# A minibinder against a DUF35 protein

Our starting design is a 79-residue minibinder that rests a helix across the target's β-sheet and pairs a strand with the sheet's edge. The target is a DUF35 domain-containing protein from Alphaproteobacteria.

Target sequence: MNPIAVEICDTCGRAQLTGGYACRSCGGTALCSKPVAGDCVVTAVTKVDRSPIESPVGTVPFYLAMVTLDATPEVRVMAVCAEAVEIGQPMTVTSSDGLAPYRLEALSCKRDT

Starting design: NNLKKAAKTKKEAKEILKEMIQEIIKFFGLKSIESMKLQPIKREKKGKYIIIKYKLKIKFKGFPFEFELQVAYDADNEN

Folding the sequences together gives this model.
Amino acid sequence: MNPIAVEICDTCGRAQLTGGYACRSCGGTALCSKPVAGDCVVTAVTKVDRSPIESPVGTVPFYLAMVTLDATPEVRVMAVCAEAVEIGQPMTVTSSDGLAPYRLEALSCKRDT
Amino acid sequence: NNLKKAAKTKKEAKEILKEMIQEIIKFFGLKSIESMKLQPIKREKKGKYIIIKYKLKIKFKGFPFEFELQVAYDADNEN
Repeated sequence: MNPIAVEICDTCGRAQLTGGYACRSCGGTALCSKPVAGDCVVTAVTKVDRSPIESPVGTVPFYLAMVTLDATPEVRVMAVCAEAVEIGQPMTVTSSDGLAPYRLEALSCKRDT
Repeated sequence: NNLKKAAKTKKEAKEILKEMIQEIIKFFGLKSIESMKLQPIKREKKGKYIIIKYKLKIKFKGFPFEFELQVAYDADNEN
């Protein structure tokens, strides 16, 4: 599971996705990098039936979802999913290097059963 | 239900909707948009939660694109 790169502002304590030069909340520049787990909940969904670009998942329709990270609830991430998802659905956001582009995956099926 | 983790207030849902539109524009590289229209098309209640579906119509380089967006909020927290 690849962690998601976020930044924590030392001045106000709020998190944001990596790549900013200043805290979006308070404007402070003392940002500390932190990897967080991709555990998340879907907060908004977009269905794309006709894509302006080649489908990033190889098929249409595909879905773009805004998710909220469980570890840093003020951080929202947009990720791609091949399958329809519902608002409120728990999922895992992943990425190859902790940065965009992000993908959504269903929670692991390997539970202690 | 999982919906209680998704949205708290109508105000937050509107902010999420705006952010989603900005991210769509960035994701598809939609520079120099000719027109954009956002229209609510369906409102659904699931328990105490309101789910609103929107159609986003964008004209870009002479072609129309449409996206179907959904956001949700807790009806008891309409601030």

Every structure and outcome here is computed by a prediction model, and no binding has been measured.

On the binder's helix, Met20 and Phe27 cover a mostly hydrophobic patch around target Leu64, while Phe28 reaches the loop at target Pro52. The binder's fourth strand makes backbone hydrogen bonds with target Val45 and Lys47, and its N-terminal loop lies by target Val41 and Ile87.

Each step mutates the current lead, and its mutations carry forward only if the prediction improves.

## The helix and its flanks

Step 1 makes Ile24Leu and Ala72Tyr, at residues touching target Thr46 and Ile87, respectively. The pair is predicted to be deleterious. Both contacts survive and the tyrosine adds target Thr43, so the contacts offer no clear explanation.

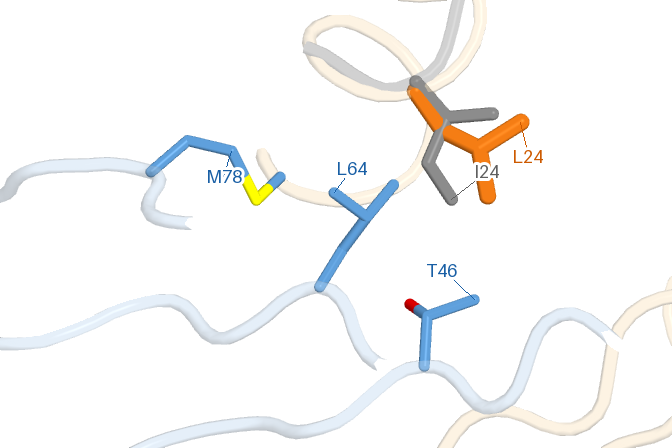
Ile24Leu beside target Thr46, Leu64 and Met78, with the old side chain gray, the new one orange and target residues blue. The close-ups each come from a single predicted structure, whose polar contacts are dashed; the text counts only contacts that most of the models share.

Step 2 combines Lys5Arg, against target Val41, with Glu68Asp, whose backbone pairs with target Lys47. The predicted effect is neutral. Arginine gains a salt bridge to target Asp70, but the new aspartate sits near target Asp49. Attraction and repulsion may cancel.

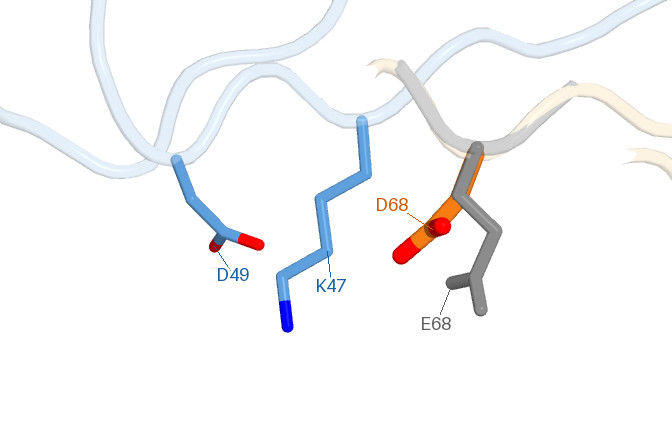
Glu68Asp with target Lys47 and Asp49.

Step 3 brings Glu19Trp, Phe63Lys and Phe65Val. The glutamate touches target Met66 and pairs with its Arg76; binder Phe63 has no steady partner, and Phe65 meets target Pro52. The prediction is again neutral. Tryptophan spreads over target Met66, Arg76, Val77 and Met78, perhaps repaying the lost salt bridge with buried surface, and valine still reaches the proline.

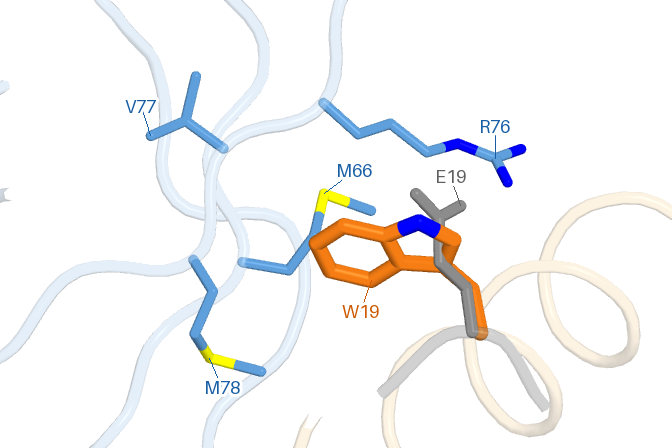
Glu19Trp among target Met66, Arg76, Val77 and Met78.

In step 4, Glu19Lys and Phe65Asn revisit two of those sites, while Phe27Leu replaces a ring lying on target Ile53, Leu64 and Val80. Together they are predicted to be deleterious. The salt bridge disappears, leucine falls short of target Val80, and asparagine only grazes target Pro52. Any of these losses could matter.

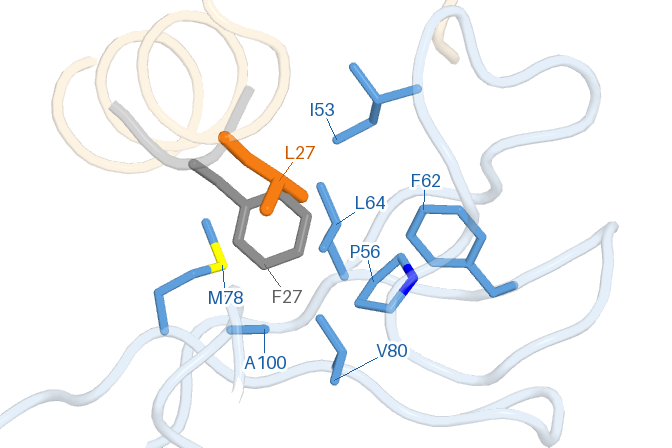
Phe27Leu and the target patch that includes Ile53, Leu64, Met78 and Val80.

Step 5 makes Asn2Trp, Ile16Trp and Phe28Leu. The asparagine hydrogen-bonds to target Gly88, the isoleucine touches target Arg76, and the phenylalanine nestles among target Val48, Ser51, Pro52, Ile53, Phe62 and Leu64. The predicted result is deleterious. The hydrogen bond goes, and leucine retains only target Pro52 and Ile53, losses the tryptophans apparently do not offset.

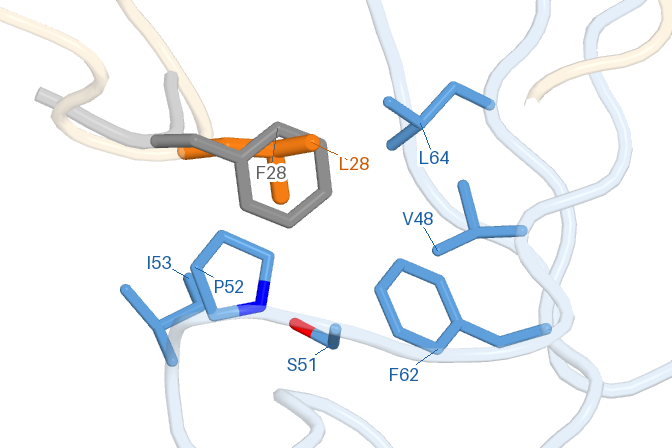
Phe28Leu with target Val48, Ser51, Pro52, Ile53, Phe62 and Leu64.

Step 6 tries Phe28His in that same hollow, with Glu12Phe and Ile16Ala replacing a salt bridge and a packing contact to target Arg76. This too is predicted to be deleterious. Histidine hydrogen-bonds to target Ser51 but misses its Ile53, Phe62 and Leu64. Binder Phe12 meets target Thr43 and Arg76, and binder Ala16 meets target Met66. Reduced hydrophobic cover and the missing charge pair are both plausible causes.

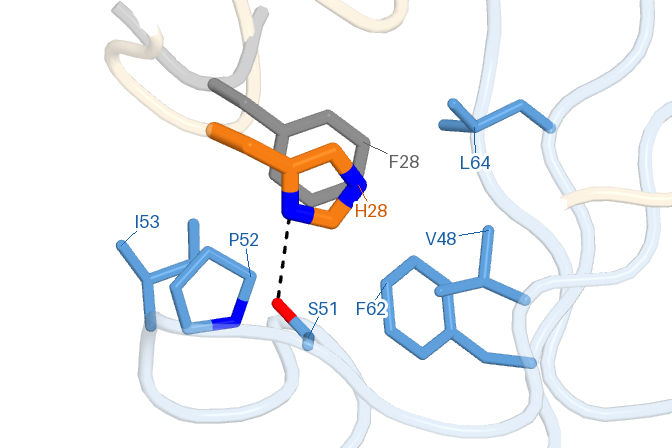
Phe28His near target Val48, Ser51, Pro52 and Ile53.

## The N-terminal loop and the sheet's edge

Step 7 joins Lys5Val and Ala6Val, which sit on target Val41 and Thr43, with Glu68Asp opposite target Lys47. The prediction comes out deleterious. Binder Val6 gains a backbone bond to target Thr43, but position 5 leaves target Val41 and position 68 loses its pairing. The binder seems to settle differently along the edge.

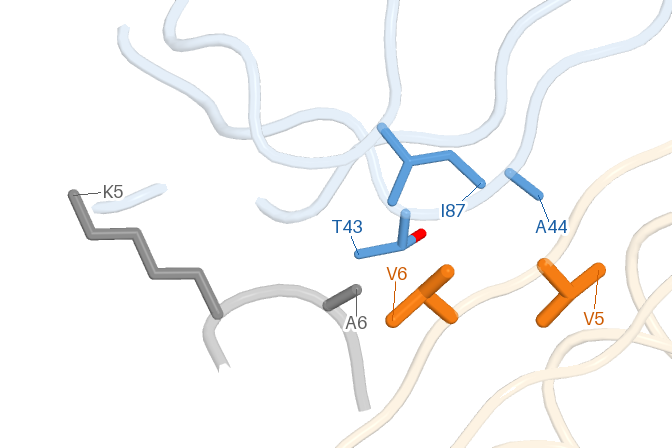
Ala6Val and Lys5Val near target Thr43, Ala44 and Ile87, with the old binder superimposed on the new pose.

Step 8 pairs Lys5Arg, on target Val41, with Val71Ser, where valine merely brushes target Thr43, Ala44 and Ile87. This is predicted to be beneficial, and both mutations enter the current lead. Arginine bridges to target Asp70, and serine hydrogen-bonds to the backbone of target Thr43. A small hydroxyl plausibly suits the exposed backbone of an edge strand, although neither mutation is tested alone.

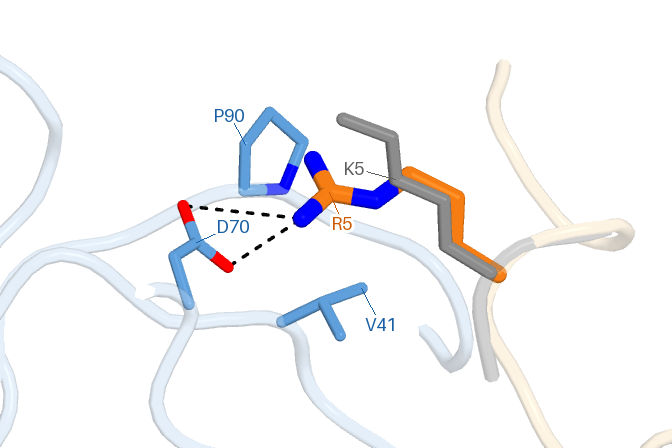
Lys5Arg with target Val41, Asp70 and Pro90.

## The face of the sheet

Step 9 makes Ile16Leu, Glu23Ala and Gln70Glu. The isoleucine now touches target Thr43, Met66 and Arg76, the glutamate touches target Met78, and the glutamine's backbone pairs with target Val45. The combination is predicted to be deleterious. Leucine trades target Met66 for Ala44, and the other two keep their partners. Binder Ser71 loses its hydrogen bond, which may contribute.

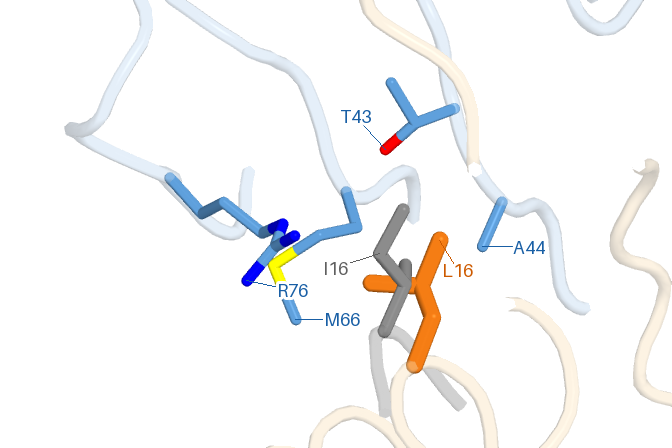
Ile16Leu among target Thr43, Ala44, Met66 and Arg76.

Step 10 repeats Ile16Leu, now with Ala6Leu, where alanine lies loosely by target Thr43 and Ile87. Here the prediction is neutral. Binder Leu6 engages both more closely, and Leu16 makes the same trade as before. So leucine at 16 is either tolerated or compensated.

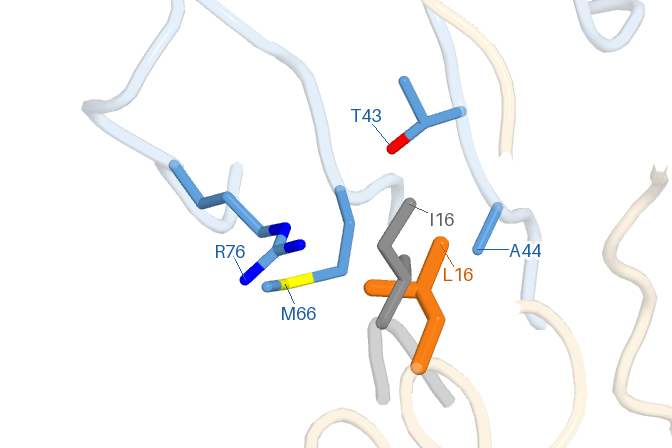
Ile16Leu, again with target Thr43, Ala44, Met66 and Arg76.

Step 11 introduces Met20His, Leu69Tyr and Ala72Gln. The methionine spans target residues 44–46 and 64–66, while the other two touch target Thr46 and Ile87. The predicted effect is strongly deleterious. Histidine hydrogen-bonds to target Thr46, tyrosine shifts to target Ala44, and binder Arg5 loses its salt bridge. Burying a polar ring may be costly, though the larger strand residues could also unsettle the fit.

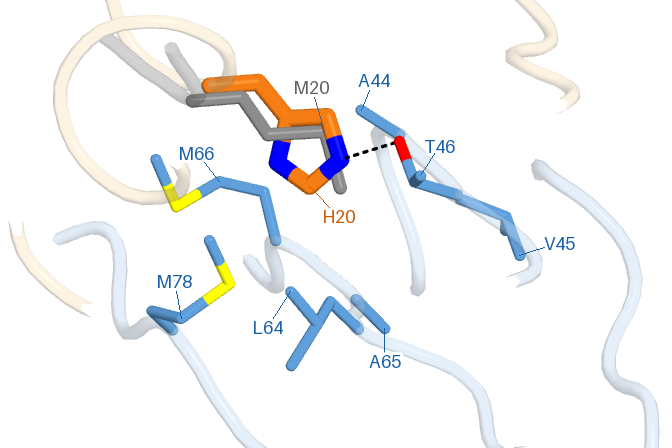
Met20His over target residues 44–46, 64–66 and Met78.

## The loops and the rim

Step 12 makes Leu3Tyr, against target Ile87, and Phe65Ala, against target Arg50 and Pro52. The outcome is predicted to be deleterious. Tyrosine keeps its partner, but alanine has no steady contact, and binder Leu30 also leaves target Pro52. Thinner cover of this loop is a likely factor.

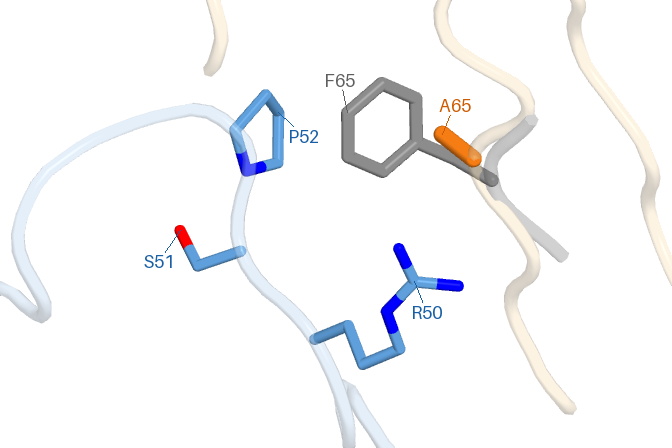
Phe65Ala beside target Arg50, Ser51 and Pro52.

Step 13 combines Leu30Val, Pro64Trp and Phe65Leu. The leucine and phenylalanine touch target Pro52, and the proline's backbone hydrogen-bonds to target Arg50. Again the prediction is deleterious. Of the three new residues, only Leu65 stays in contact, and binder Ser71 loses its bond. Proline's rigidity may help position the backbone for the target's arginine.

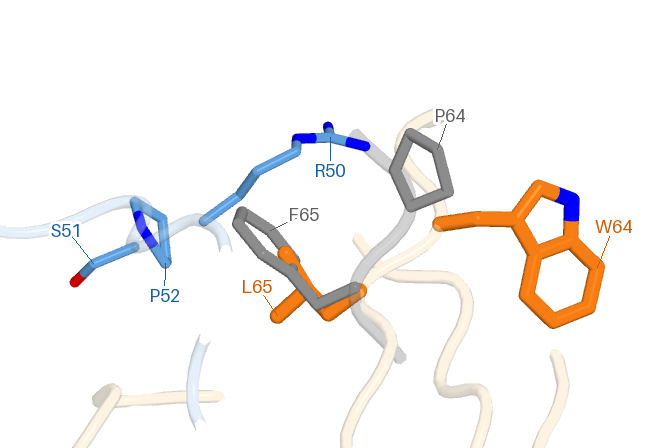
Phe65Leu and Pro64Trp with target Arg50, Ser51 and Pro52.

In step 14, Phe27Ala replaces a ring now resting on target Pro56, Leu64 and Met78, and Gln70Phe changes the partner of target Val45. These are predicted to be deleterious. The backbone pairing persists, but alanine scarcely reaches the target, probably leaving hydrophobic surface uncovered.

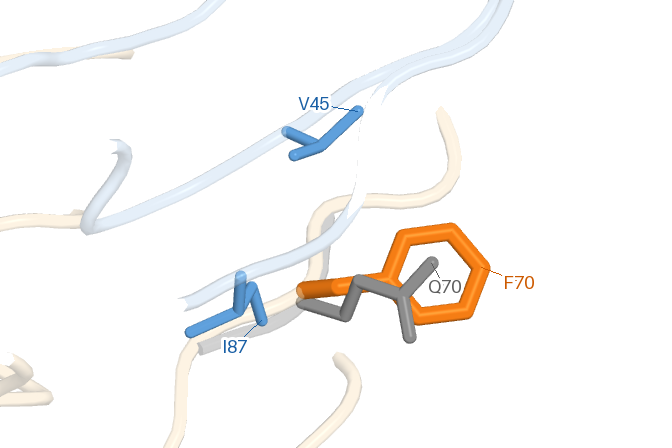
Gln70Phe with target Val45 and Ile87.

Step 15 takes Leu3Met, at target Ile87, together with Glu12Phe, now only lightly touching target Arg76. A deleterious effect is predicted. Methionine finds no steady partner, while phenylalanine lies against the arginine. The cost could come from a looser N-terminus or from removing a complementary charge.

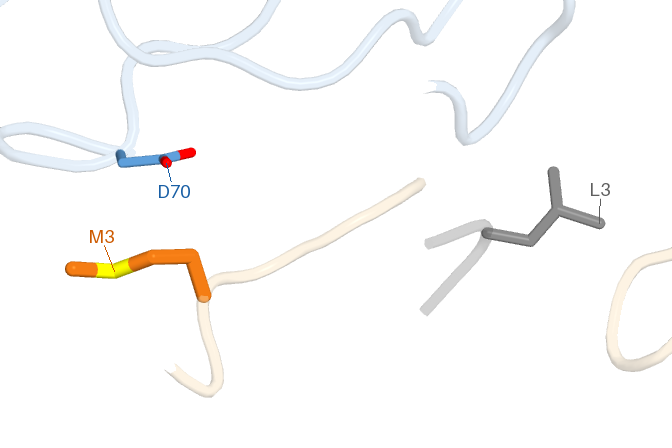
Leu3Met and target Asp70, with the old binder superimposed on the new pose.

## The paired strand and the helix beside it

Step 16 makes Glu23Ala, Phe67Leu and Glu68Gln. The first two sites touch target Met78 and Val48, and the third bonds through its backbone to target Thr46. The set is predicted to be beneficial and becomes the current lead. All three keep their partners. Binder Met20 and Ile24 gain target Met78 and binder Phe60 gains target Pro52, although binder Phe28 leaves target Val48, Phe62 and Leu64. Smaller side chains may let the binder reseat, but no single mutation can take the credit.

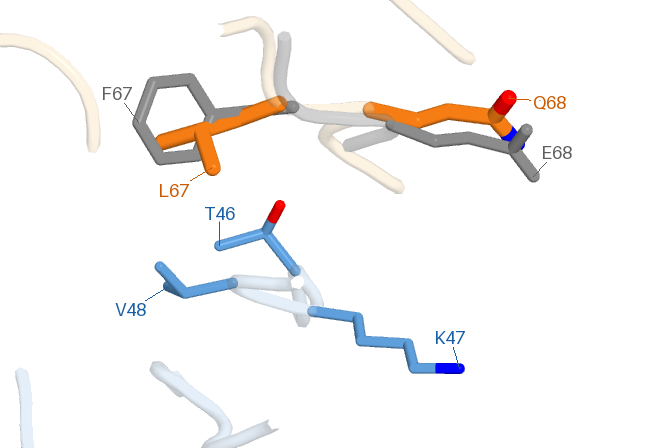
Glu68Gln and Phe67Leu along target Thr46, Lys47 and Val48.

Step 17 applies Pro64Leu, Phe65Met and Gln70Glu to the partners of target Arg50, Pro52 and Val45, respectively. The prediction is strongly deleterious. Positions 65 and 70 hold on, but position 64 loses its backbone bond and binder Phe63 leaves target Arg50 and Ser51. This again suggests a role for the proline, though Gln70Glu also features in step 9.

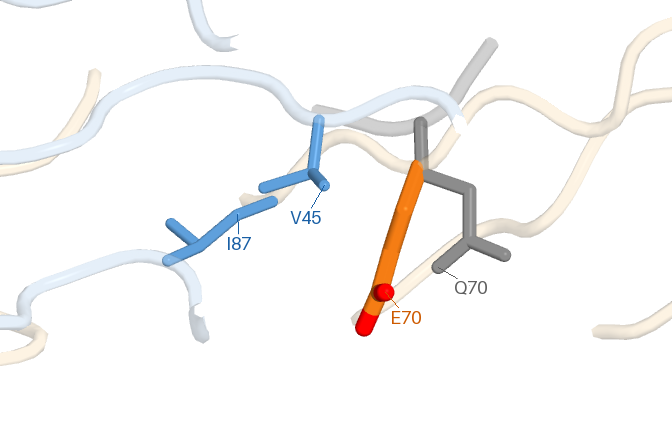
Gln70Glu with target Val45 and Ile87.

Step 18 combines Asn2Pro, loosely near target Gly88, Phe65Met, on target Pro52, and Ser71Val, at the hydrogen bond to target Thr43. It is predicted to be deleterious. The first two contacts hardly change, but valine has no hydroxyl to make that bond. Taken with step 8, this supports serine without isolating it.

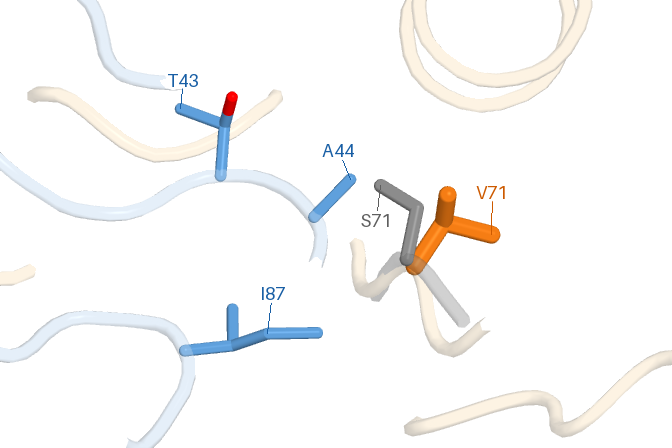
Ser71Val near target Thr43, Ala44 and Ile87.

Step 19 makes Met20Gln, in the middle of the target's hydrophobic patch, and Lys55Arg, which has no steady target contact. The predicted effect is deleterious. Glutamine hydrogen-bonds to target Val45 and Thr46 but gives up its Leu64, Ala65, Met66 and Met78. Since the arginine stays off the interface, lost packing at position 20 is the likelier cause.

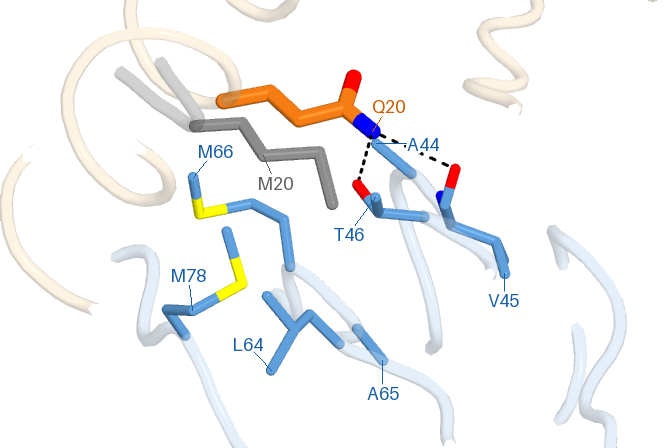
Met20Gln over target residues 44–46, 64–66 and Met78.

## What this target wants

The best design by prediction comes from step 16 and carries Lys5Arg, Glu23Ala, Phe67Leu, Glu68Gln and Val71Ser. Its interface is modelled with confidence.

Final design: NNLKRAAKTKKEAKEILKEMIQAIIKFFGLKSIESMKLQPIKREKKGKYIIIKYKLKIKFKGFPFELQLQSAYDADNEN

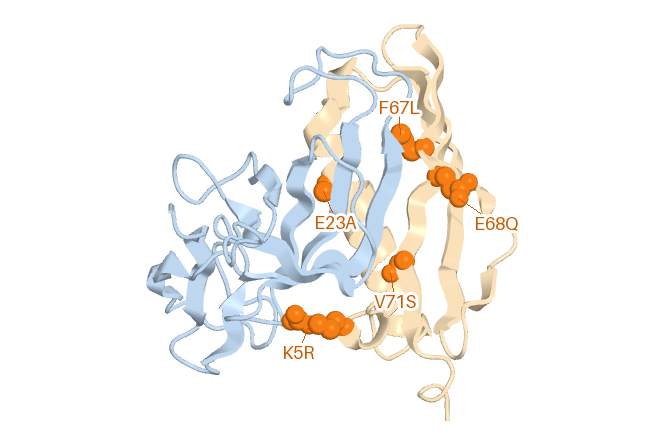
The final complex, with the target pale blue, the binder pale orange and side chains that differ from the start as orange spheres.

The predictions favor a hydrophobic helix face, with methionine at binder position 20 and phenylalanines at 27 and 28. Beside it they favor a strand paired with the target's edge, with serine at 71 bonding to target Thr43, proline at 64 by target Arg50, and a hydrophobic residue at 65 large enough to reach target Pro52. Alanine at 23, leucine at 67 and glutamine at 68 are favored as a set.

At the rim, the favored design places leucine at 3 on target Ile87, arginine at 5 opposite target Asp70, and glutamates at 12 and 19 near target Arg76, although tryptophan at 19 appears tolerated.

Because the mutations come in groups, these preferences remain inferences. The predictions disfavor designs that put polar residues at 20 or 28, shrink the helix's aromatic rings, or replace the proline at 64. New hydrogen bonds seem to suit the sheet's edge better than its hydrophobic face.